The target is an HxlR family transcriptional regulator from Actinomycetes.

Target sequence: MATGLTGYDLLAEACPTRQVVYRLGDKWTLLVLYALSQRPHRFRELQRAVEGISQRMLTQTLRGLERDGLVDRAVAPTTPPQVTYSLTALGISLSDVVVRVRVWAYENIERIEIARHSYDAAADSDMQ

Starting minibinder sequence: PTEEEVEADPELALKYIYRYLYGGDGDDEEEVREVESYSAEQVAAFLRYPDFREFLREQLAAQ

Here is the predicted structure of the unmutated complex.
Amino acid sequence: MATGLTGYDLLAEACPTRQVVYRLGDKWTLLVLYALSQRPHRFRELQRAVEGISQRMLTQTLRGLERDGLVDRAVAPTTPPQVTYSLTALGISLSDVVVRVRVWAYENIERIEIARHSYDAAADSDMQ
Amino acid sequence: PTEEEVEADPELALKYIYRYLYGGDGDDEEEVREVESYSAEQVAAFLRYPDFREFLREQLAAQ
């Protein structure tokens, strides 16, 4: 493990950077960031784009992202009023990481599924 | 409720407008204050807006 002279250590329990990593470990957070990396969205547009997310979960996710400074919310004075969510500059920088996670997942999912099937087959034999 | 009941009841209409914009059930005071400040004309604009009408139908069907 590199010893660098940073003030952070992700493996230390008290390290504050864990809070960011834990938030990003939530599947809804990653999917919402990915959708917003493509364009700004209204709430219903996001809910339709991120299949399976509930209204409550999307609200919680957006509020967390807003609290972390990754997402902005803008109210447009249209008729009717519109609320639009978009990435901040910080959010855009993080979305580059999310895009790389997506690419890796697309490239490796078949290999992972093969490994998973092998594991499940061995576990079934052990269980009797 | 029915779509007709929502159209006839401003407080009920504002509940669904809030949900349409923010997805919640009125748990953020600033958002509630903003939505509750909407004029009758703004509420009517939501009630005529096709995307809101579709949302409302979905909400009422889900009960």

Every structure and binding outcome described here is a computed prediction, and none comes from an experiment.

The first mutant, F46Y, makes a predicted interaction weaker than that of the starting design. In the binder's fourth helix, F46 rests against target P80 and P81. Tyrosine keeps both contacts and adds a hydrogen bond to the P81 backbone, so the contacts alone do not explain the loss. Perhaps that bond fails to repay the cost of taking the hydroxyl out of water. The starting sequence remains the working design.

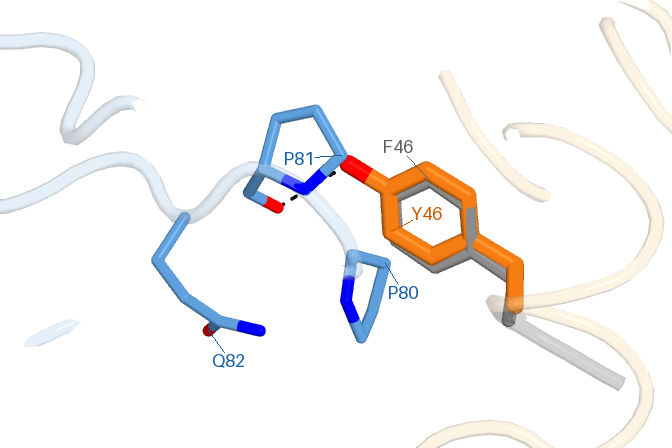
F46Y, with the old side chain in gray, the new one in orange, and target P80, P81 and Q82 in blue. Here and below, any dashes link polar atoms that lie close in one sampled model; only those that persist from model to model count as bonds in the text.

L21Q, compared with the working design, is predicted to enhance affinity for the target. The leucine, in the binder's second helix, lies against target V83. Glutamine preserves that contact and also hydrogen bonds to the backbone of target P81. Elsewhere, binder E34 now meets target V75, and binder Q42 meets target P81. Glutamine probably suits this spot because its carbon stem can cover the valine while its amide reaches a polar backbone group. L21Q is carried forward.

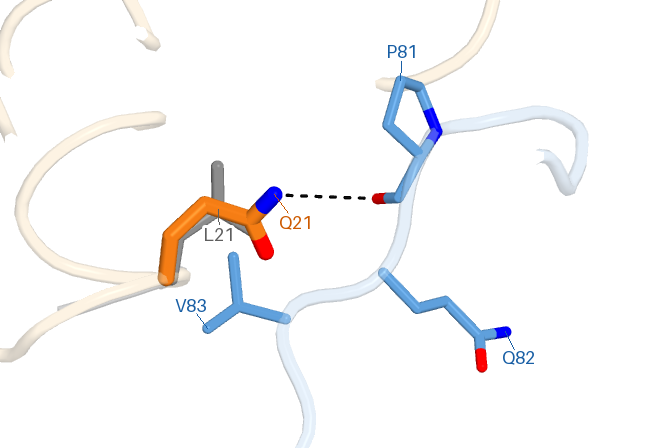
L21Q beside target P81, Q82 and V83.

Swapped into the working design, Y22R severely impairs modelled binding. This second-helix tyrosine leans on target R73 and V83, and its backbone hydrogen bonds to target T59. Arginine keeps the backbone bond and the R73 contact and forms a salt bridge with target E66, but it gives up V83 and brings positive charge close to target R63 and R73. Binder D27 also loses its salt bridge to R63, and binder E31 its hold on R73. Repulsion likely outweighs the new pairing, and Y22 stays.

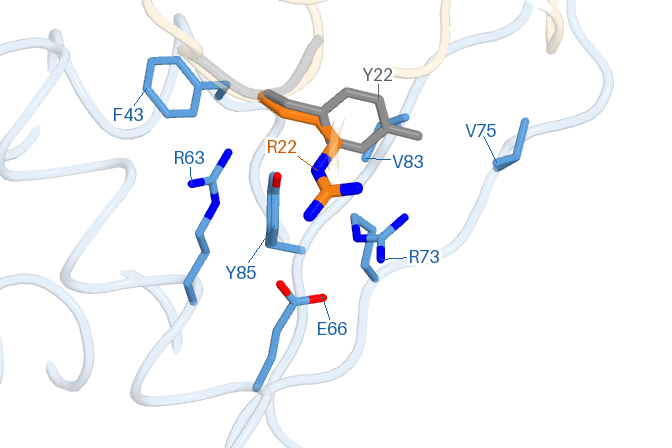
Y22R among target F43, R63, E66, R73, V75, V83 and Y85.

Against the target, the Q42S mutant is computed to perform on par with the working design. Shortening this fourth-helix side chain moves its contact from target P81 to P80. Binder E41 picks up target T79, while binder Y49 leaves P80 and binder Y18 loses its hydrogen bond to target R63. These gains and losses appear to cancel, and the mutation is not adopted.

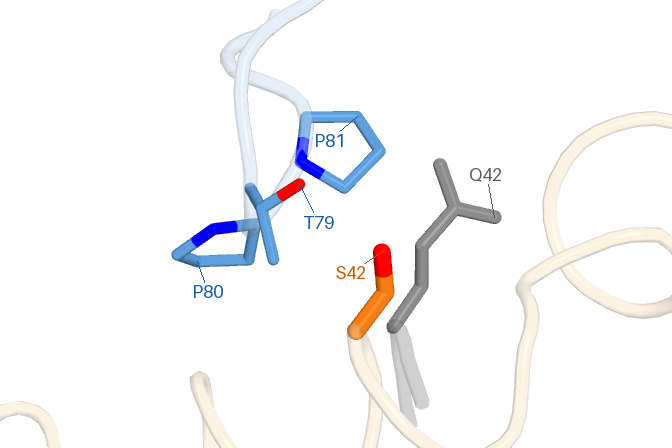
Q42S next to target T79, P80 and P81.

The binder with both G24T and Q42V is expected to bind far less avidly than the working design. Binder G24, in a loop, only grazes target T59 and R63, whereas threonine settles against T59. Valine retains glutamine's contact with target P81. However, the backbone of neighbouring binder G23 loses its hydrogen bonds to target Q55 and T59, and binder Y18 loses its bond to R63. A branched residue in place of glycine may distort the loop, but the two mutations' effects cannot be separated. Both are dropped.

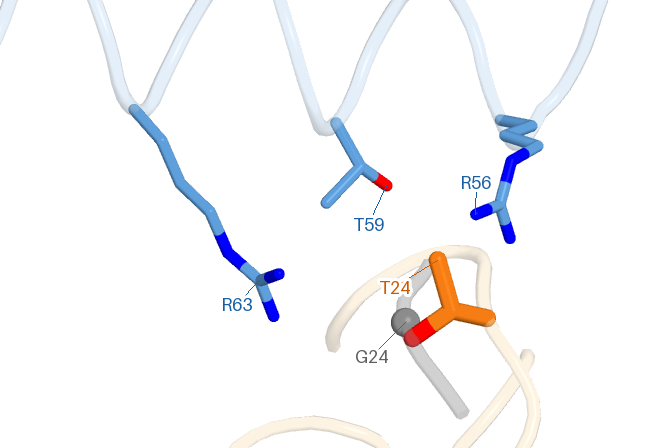
G24T with target R56, T59 and R63.

With E31L, the predicted interaction gains strength over the working design. The glutamate, in the binder's third helix, forms salt bridges with target R63 and R73 and lies along R73. Leucine keeps only the packing. Binder R19 gains contact with target Q55, while the bond from binder Y18 to R63 and the contact of binder E34 with target V75 disappear. Exposed salt bridges often contribute little because water competes for the charges, so covering the arginine's carbon stem may be worth more here. E31L joins the working design.

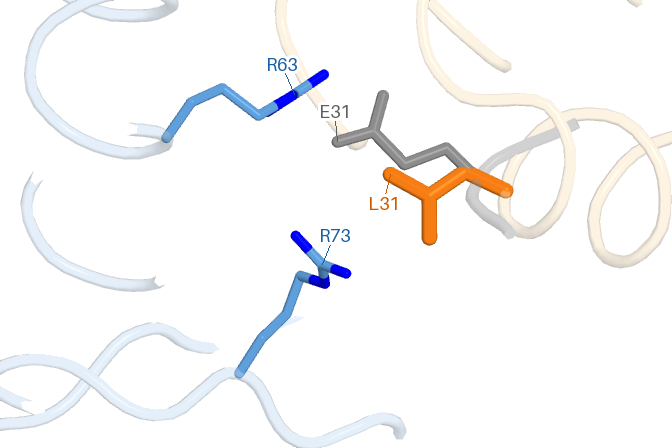
E31L alongside target R63 and R73.

Q42S, now tried in the design carrying L31, is predicted to preserve affinity. Serine again trades target P81 for P80, and binder E41 again reaches target T79. Binder Y49 leaves P80 and hydrogen bonds to target R42, while binder Y20 loses its bond to that arginine and binder G23 its backbone bond to target T59. The rearrangement brings no clear benefit, so the working design is unchanged.

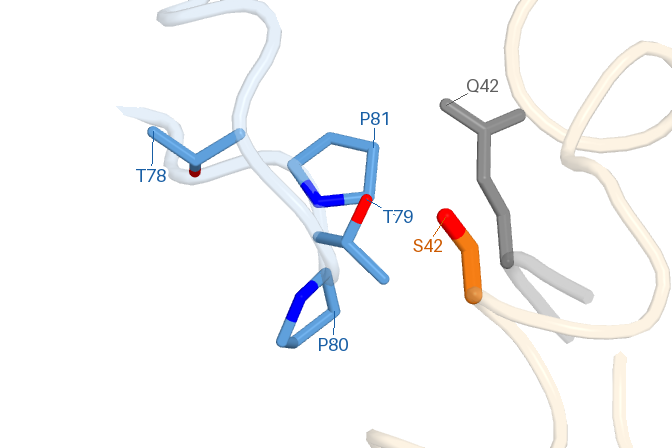
Q42S and target T78, T79, P80 and P81.

Introducing Y18W into the working design impairs computed binding. At this stage the tyrosine, in the second helix, only brushes target R63, and tryptophan finds no lasting contact at all. Binder D25 gains contact with target T59 and binder Y49 bonds to target R42, but binder R19 leaves target Q55 and binder G23 loses its backbone bond to T59. The larger ring may fit less well among its binder neighbours. Y18 is retained.

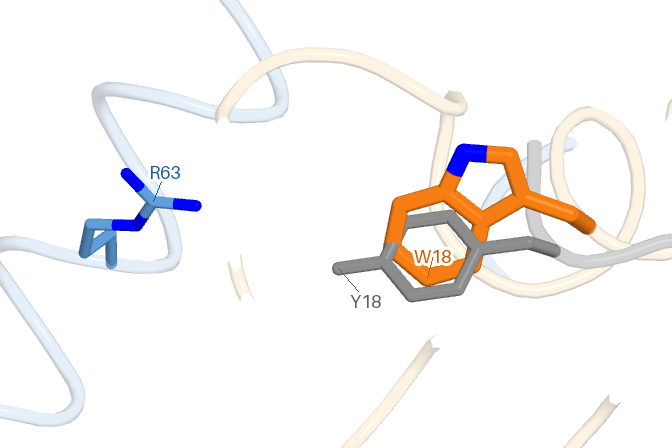
Y18W shown with target R63.

The double mutant R19A and Q42S performs better than the working design in the prediction. In the second helix, binder R19 lies against target Q55, which alanine scarcely reaches. Serine makes its usual shift from target P81 to P80. Binder Y49 loses P80, and binder Y20 and D51 lose their polar links to target R42, so the contacts offer no obvious explanation. Because Q42S alone is neutral in this same background, the gain probably depends on R19A, alone or together with serine. Removing positive charge near an arginine-rich target is a plausible reason. Both mutations are carried forward.

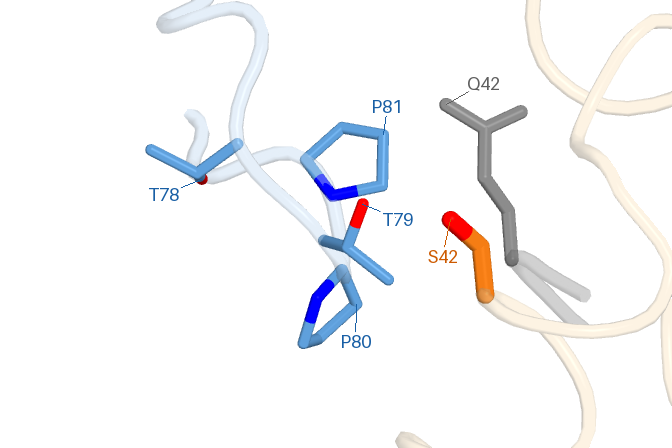
Q42S viewed with target T78, T79, P80 and P81.

The F55E binder is expected to hold the target less avidly than the working design. In the binder's fifth helix, F55 rests against target R44. Glutamate maintains that contact and adds a salt bridge to R44 and a hydrogen bond to target Q55. Binder Y49 also bonds to target R42, although binder G23 loses its backbone bond to Q55. An aromatic face is a good partner for arginine and costs less to dehydrate than a carboxylate, which may explain why the new polar contacts fall short. F55 stays.

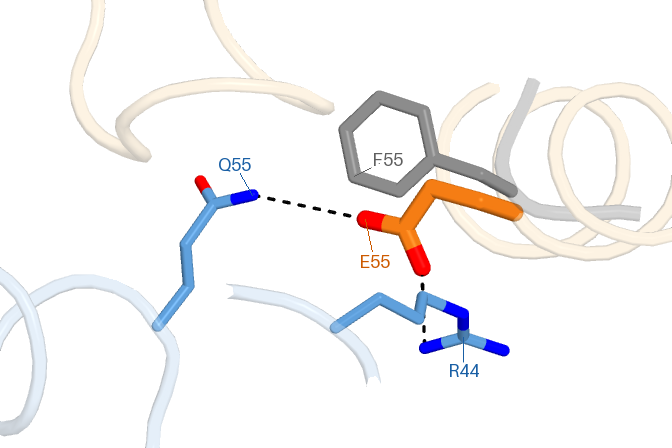
F55E near target R44 and Q55.

With G23F, the modelled interaction loses a great deal of strength relative to the working design. This loop glycine uses its backbone to hydrogen bond to target Q55 and T59. The mutant cannot be placed reliably on the target, so there are no new contacts to interpret. Glycine permits close approach and unusual backbone angles, and a bulky ring probably interferes with one or both. The mutation is discarded.

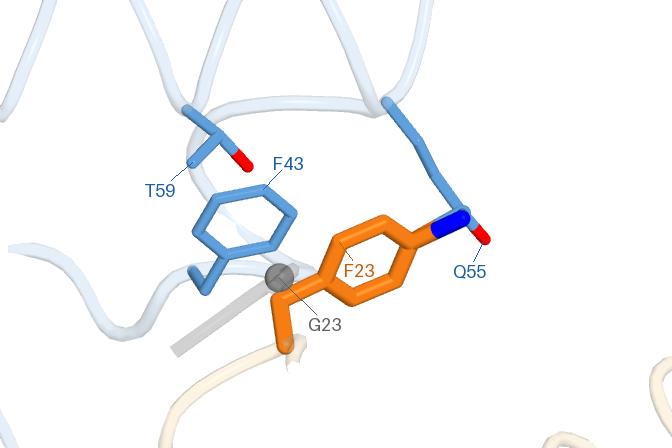
G23F with target F43, Q55 and T59.

Y18I is predicted to reduce affinity compared with the working design. The binder tyrosine's glancing contact with target R63 goes, isoleucine makes no persistent contact of its own, and the rest of the interface is unchanged. So small a difference hardly accounts for the result. Since tryptophan also does worse here, tyrosine may help support the binder's own shape around the second helix. It remains in place.

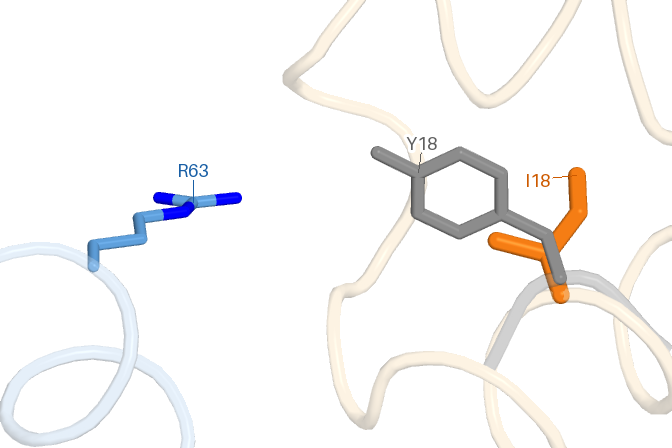
Y18I shown with target R63.

Placed in the working design, S42F weakens predicted binding. The binder's serine sits against target P80, whereas phenylalanine contacts T79 and P81 on either side, and binder A45 also reaches T79. More contact evidently need not mean a better fit. Given that serine and glutamine perform alike, this fourth-helix site may prefer a polar residue that adapts to the target loop over a large, rigid ring. S42 is kept.

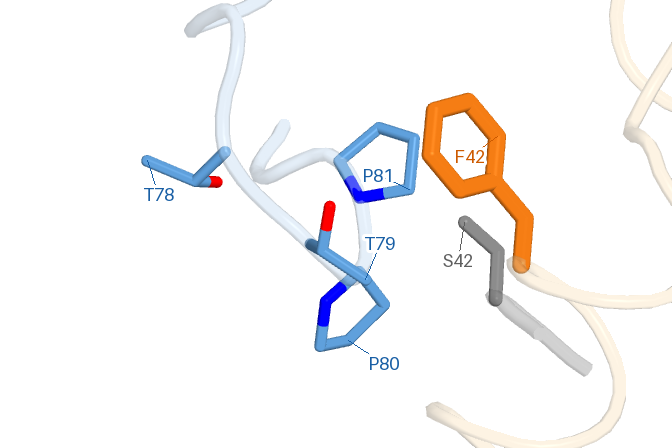
S42F beside target T78, T79, P80 and P81.

Against the target, the Y20D mutant is computed to perform far worse than the working design. The tyrosine extends from the second helix to lie against target R44, while aspartate only skims target F43 and R44. New links from binder Q21 to the target V83 backbone and from binder D51 to target R42 do not compensate. A negative charge looks attractive beside arginine, but aspartate forms no salt bridge here and seems too short to replace the ring's broad surface. Y20 stays.

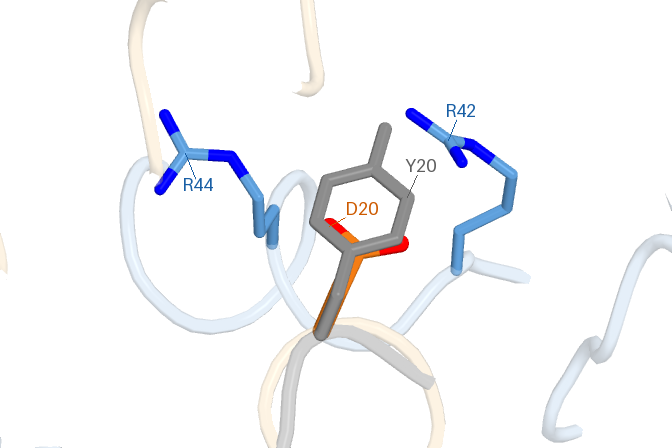
Y20D with target R42 and R44.

The binder with L31Q is expected to bind less avidly than the working design. Leucine lies along target R73, but glutamine makes only marginal contact, and a new salt bridge from binder E34 to R73 does not make up the difference. Leucine has now outperformed both a charged and a neutral polar residue at this third-helix position, which supports the inference that nonpolar packing is what counts. L31 is retained.

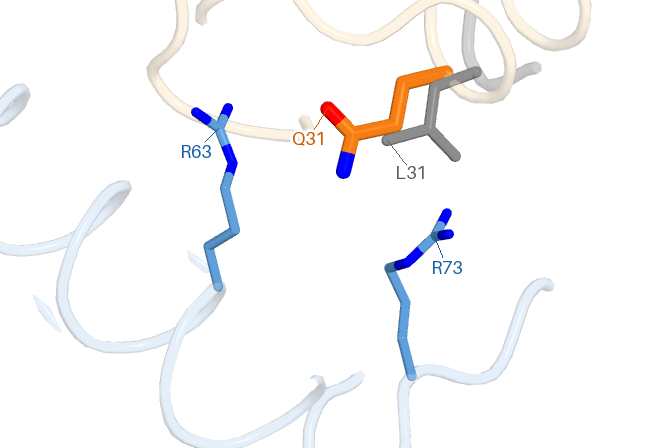
L31Q alongside target R63 and R73.

The predicted interaction of the Y38F mutant is much weaker than that of the working design. Either ring, in this binder loop, rests on target P81. Elsewhere, binder S42 shifts from target P80 to P81, binder Y49 regains P80, and binder Y20 bonds to target R42. These contacts do not explain so large a loss. Only a hydroxyl has been removed, so it may matter to the loop's shape or its exposure to water. Y38 stays.

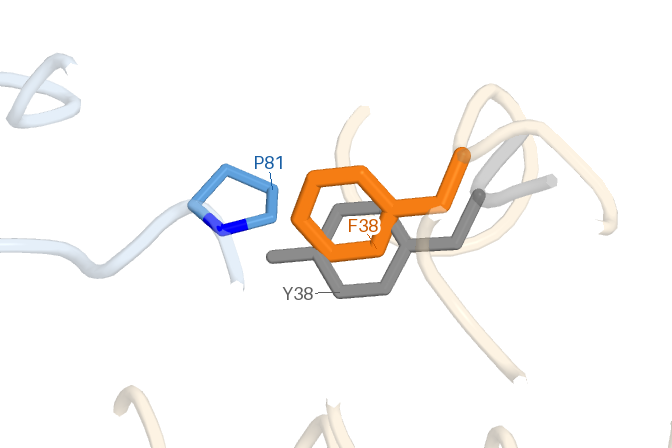
Y38F next to target P81.

Together, D51V and Q59M are predicted to reduce affinity sharply compared with the working design. Both lie in the binder's fifth helix, where D51 forms salt bridges with target R44 and R48, and Q59 hydrogen bonds to target Q55. Valine has no stable target contact, and methionine hardly engages Q55. The helix probably suffers from losing polar anchors without gaining packing in return, though each mutation's share is unknown. Neither is adopted.

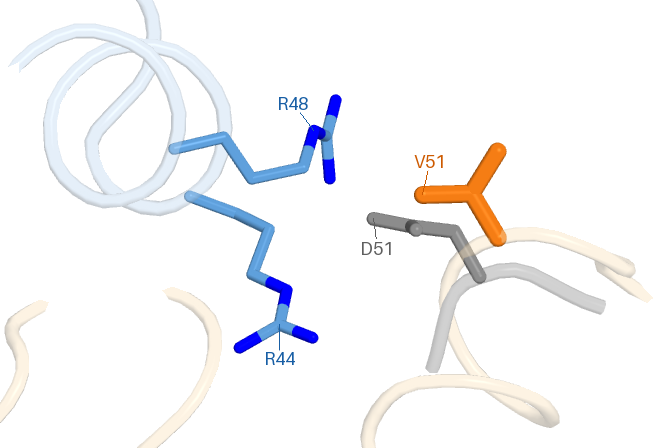
D51V with target R44 and R48.

Swapping E34I into the working design impairs modelled binding. The third-helix glutamate is only just in contact with target V75, and isoleucine, though a plausible partner for valine, makes no consistent contact with the target. The contacts say little about the loss, but an exposed nonpolar group or reduced negative charge could contribute. E34 is kept.

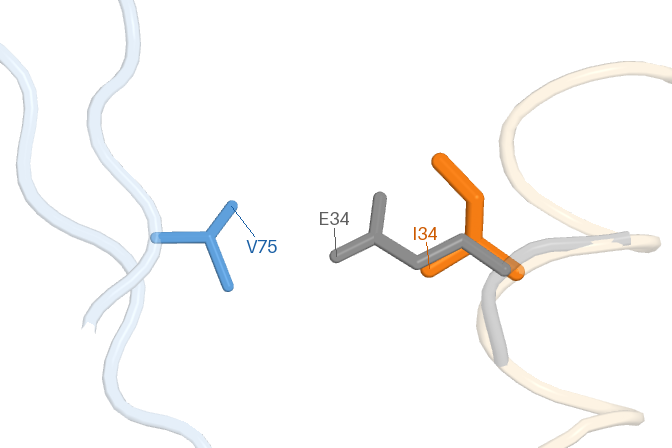
E34I shown with target V75.

The best design overall carries R19A, L21Q, E31L and Q42S. It is predicted to bind far better than the starting design, and its interface is modelled with confidence.

Final sequence: PTEEEVEADPELALKYIYAYQYGGDGDDEELVREVESYSAESVAAFLRYPDFREFLREQLAAQ

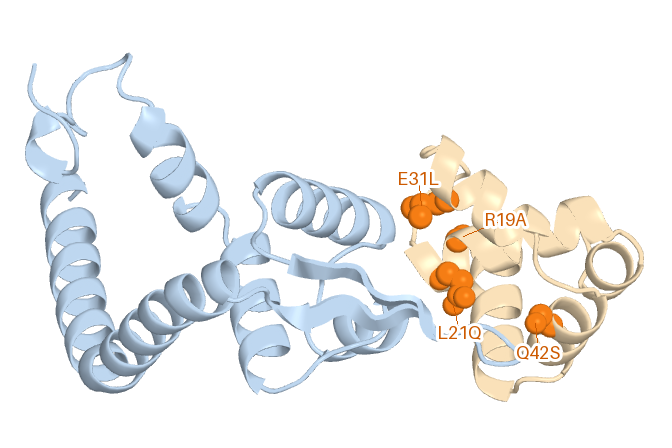
The final complex, with the target in pale blue, the binder in pale orange, and side chains that differ from the start as orange spheres.

The predictions favor a binder that meets this target's arginines with both packing and negative charge. Aromatic Y20 and F55 lie against target R44, while aromatic Y22 and nonpolar L31 cover target R73. Around them, binder D51 pairs with target R44 and R48, binder E58 with R44, and binder D27 with target R63.

At the target's T79 to P81 loop, the favored arrangement combines the binder's Y38 and F46 rings with E41, a small A45, and serine or glutamine at position 42. Binder Q21 supplies an amide for the P81 backbone while touching target V83. Target Q55 and T59 are met by the backbone of binder G23, with binder Q59 also bonding to Q55. Alanine appears preferable to arginine at binder position 19, and binder Y18 and E34 are worth keeping despite their slight contact.

On the binder, the predictions argue against positive charge at 22, bulky rings at 23 or 42, acids in place of the rings at 20 and 55, polar residues at 31, and making 51 and 59 nonpolar together. They also distinguish between rings that differ by a single hydroxyl, favoring tyrosine at 38 and phenylalanine at 46.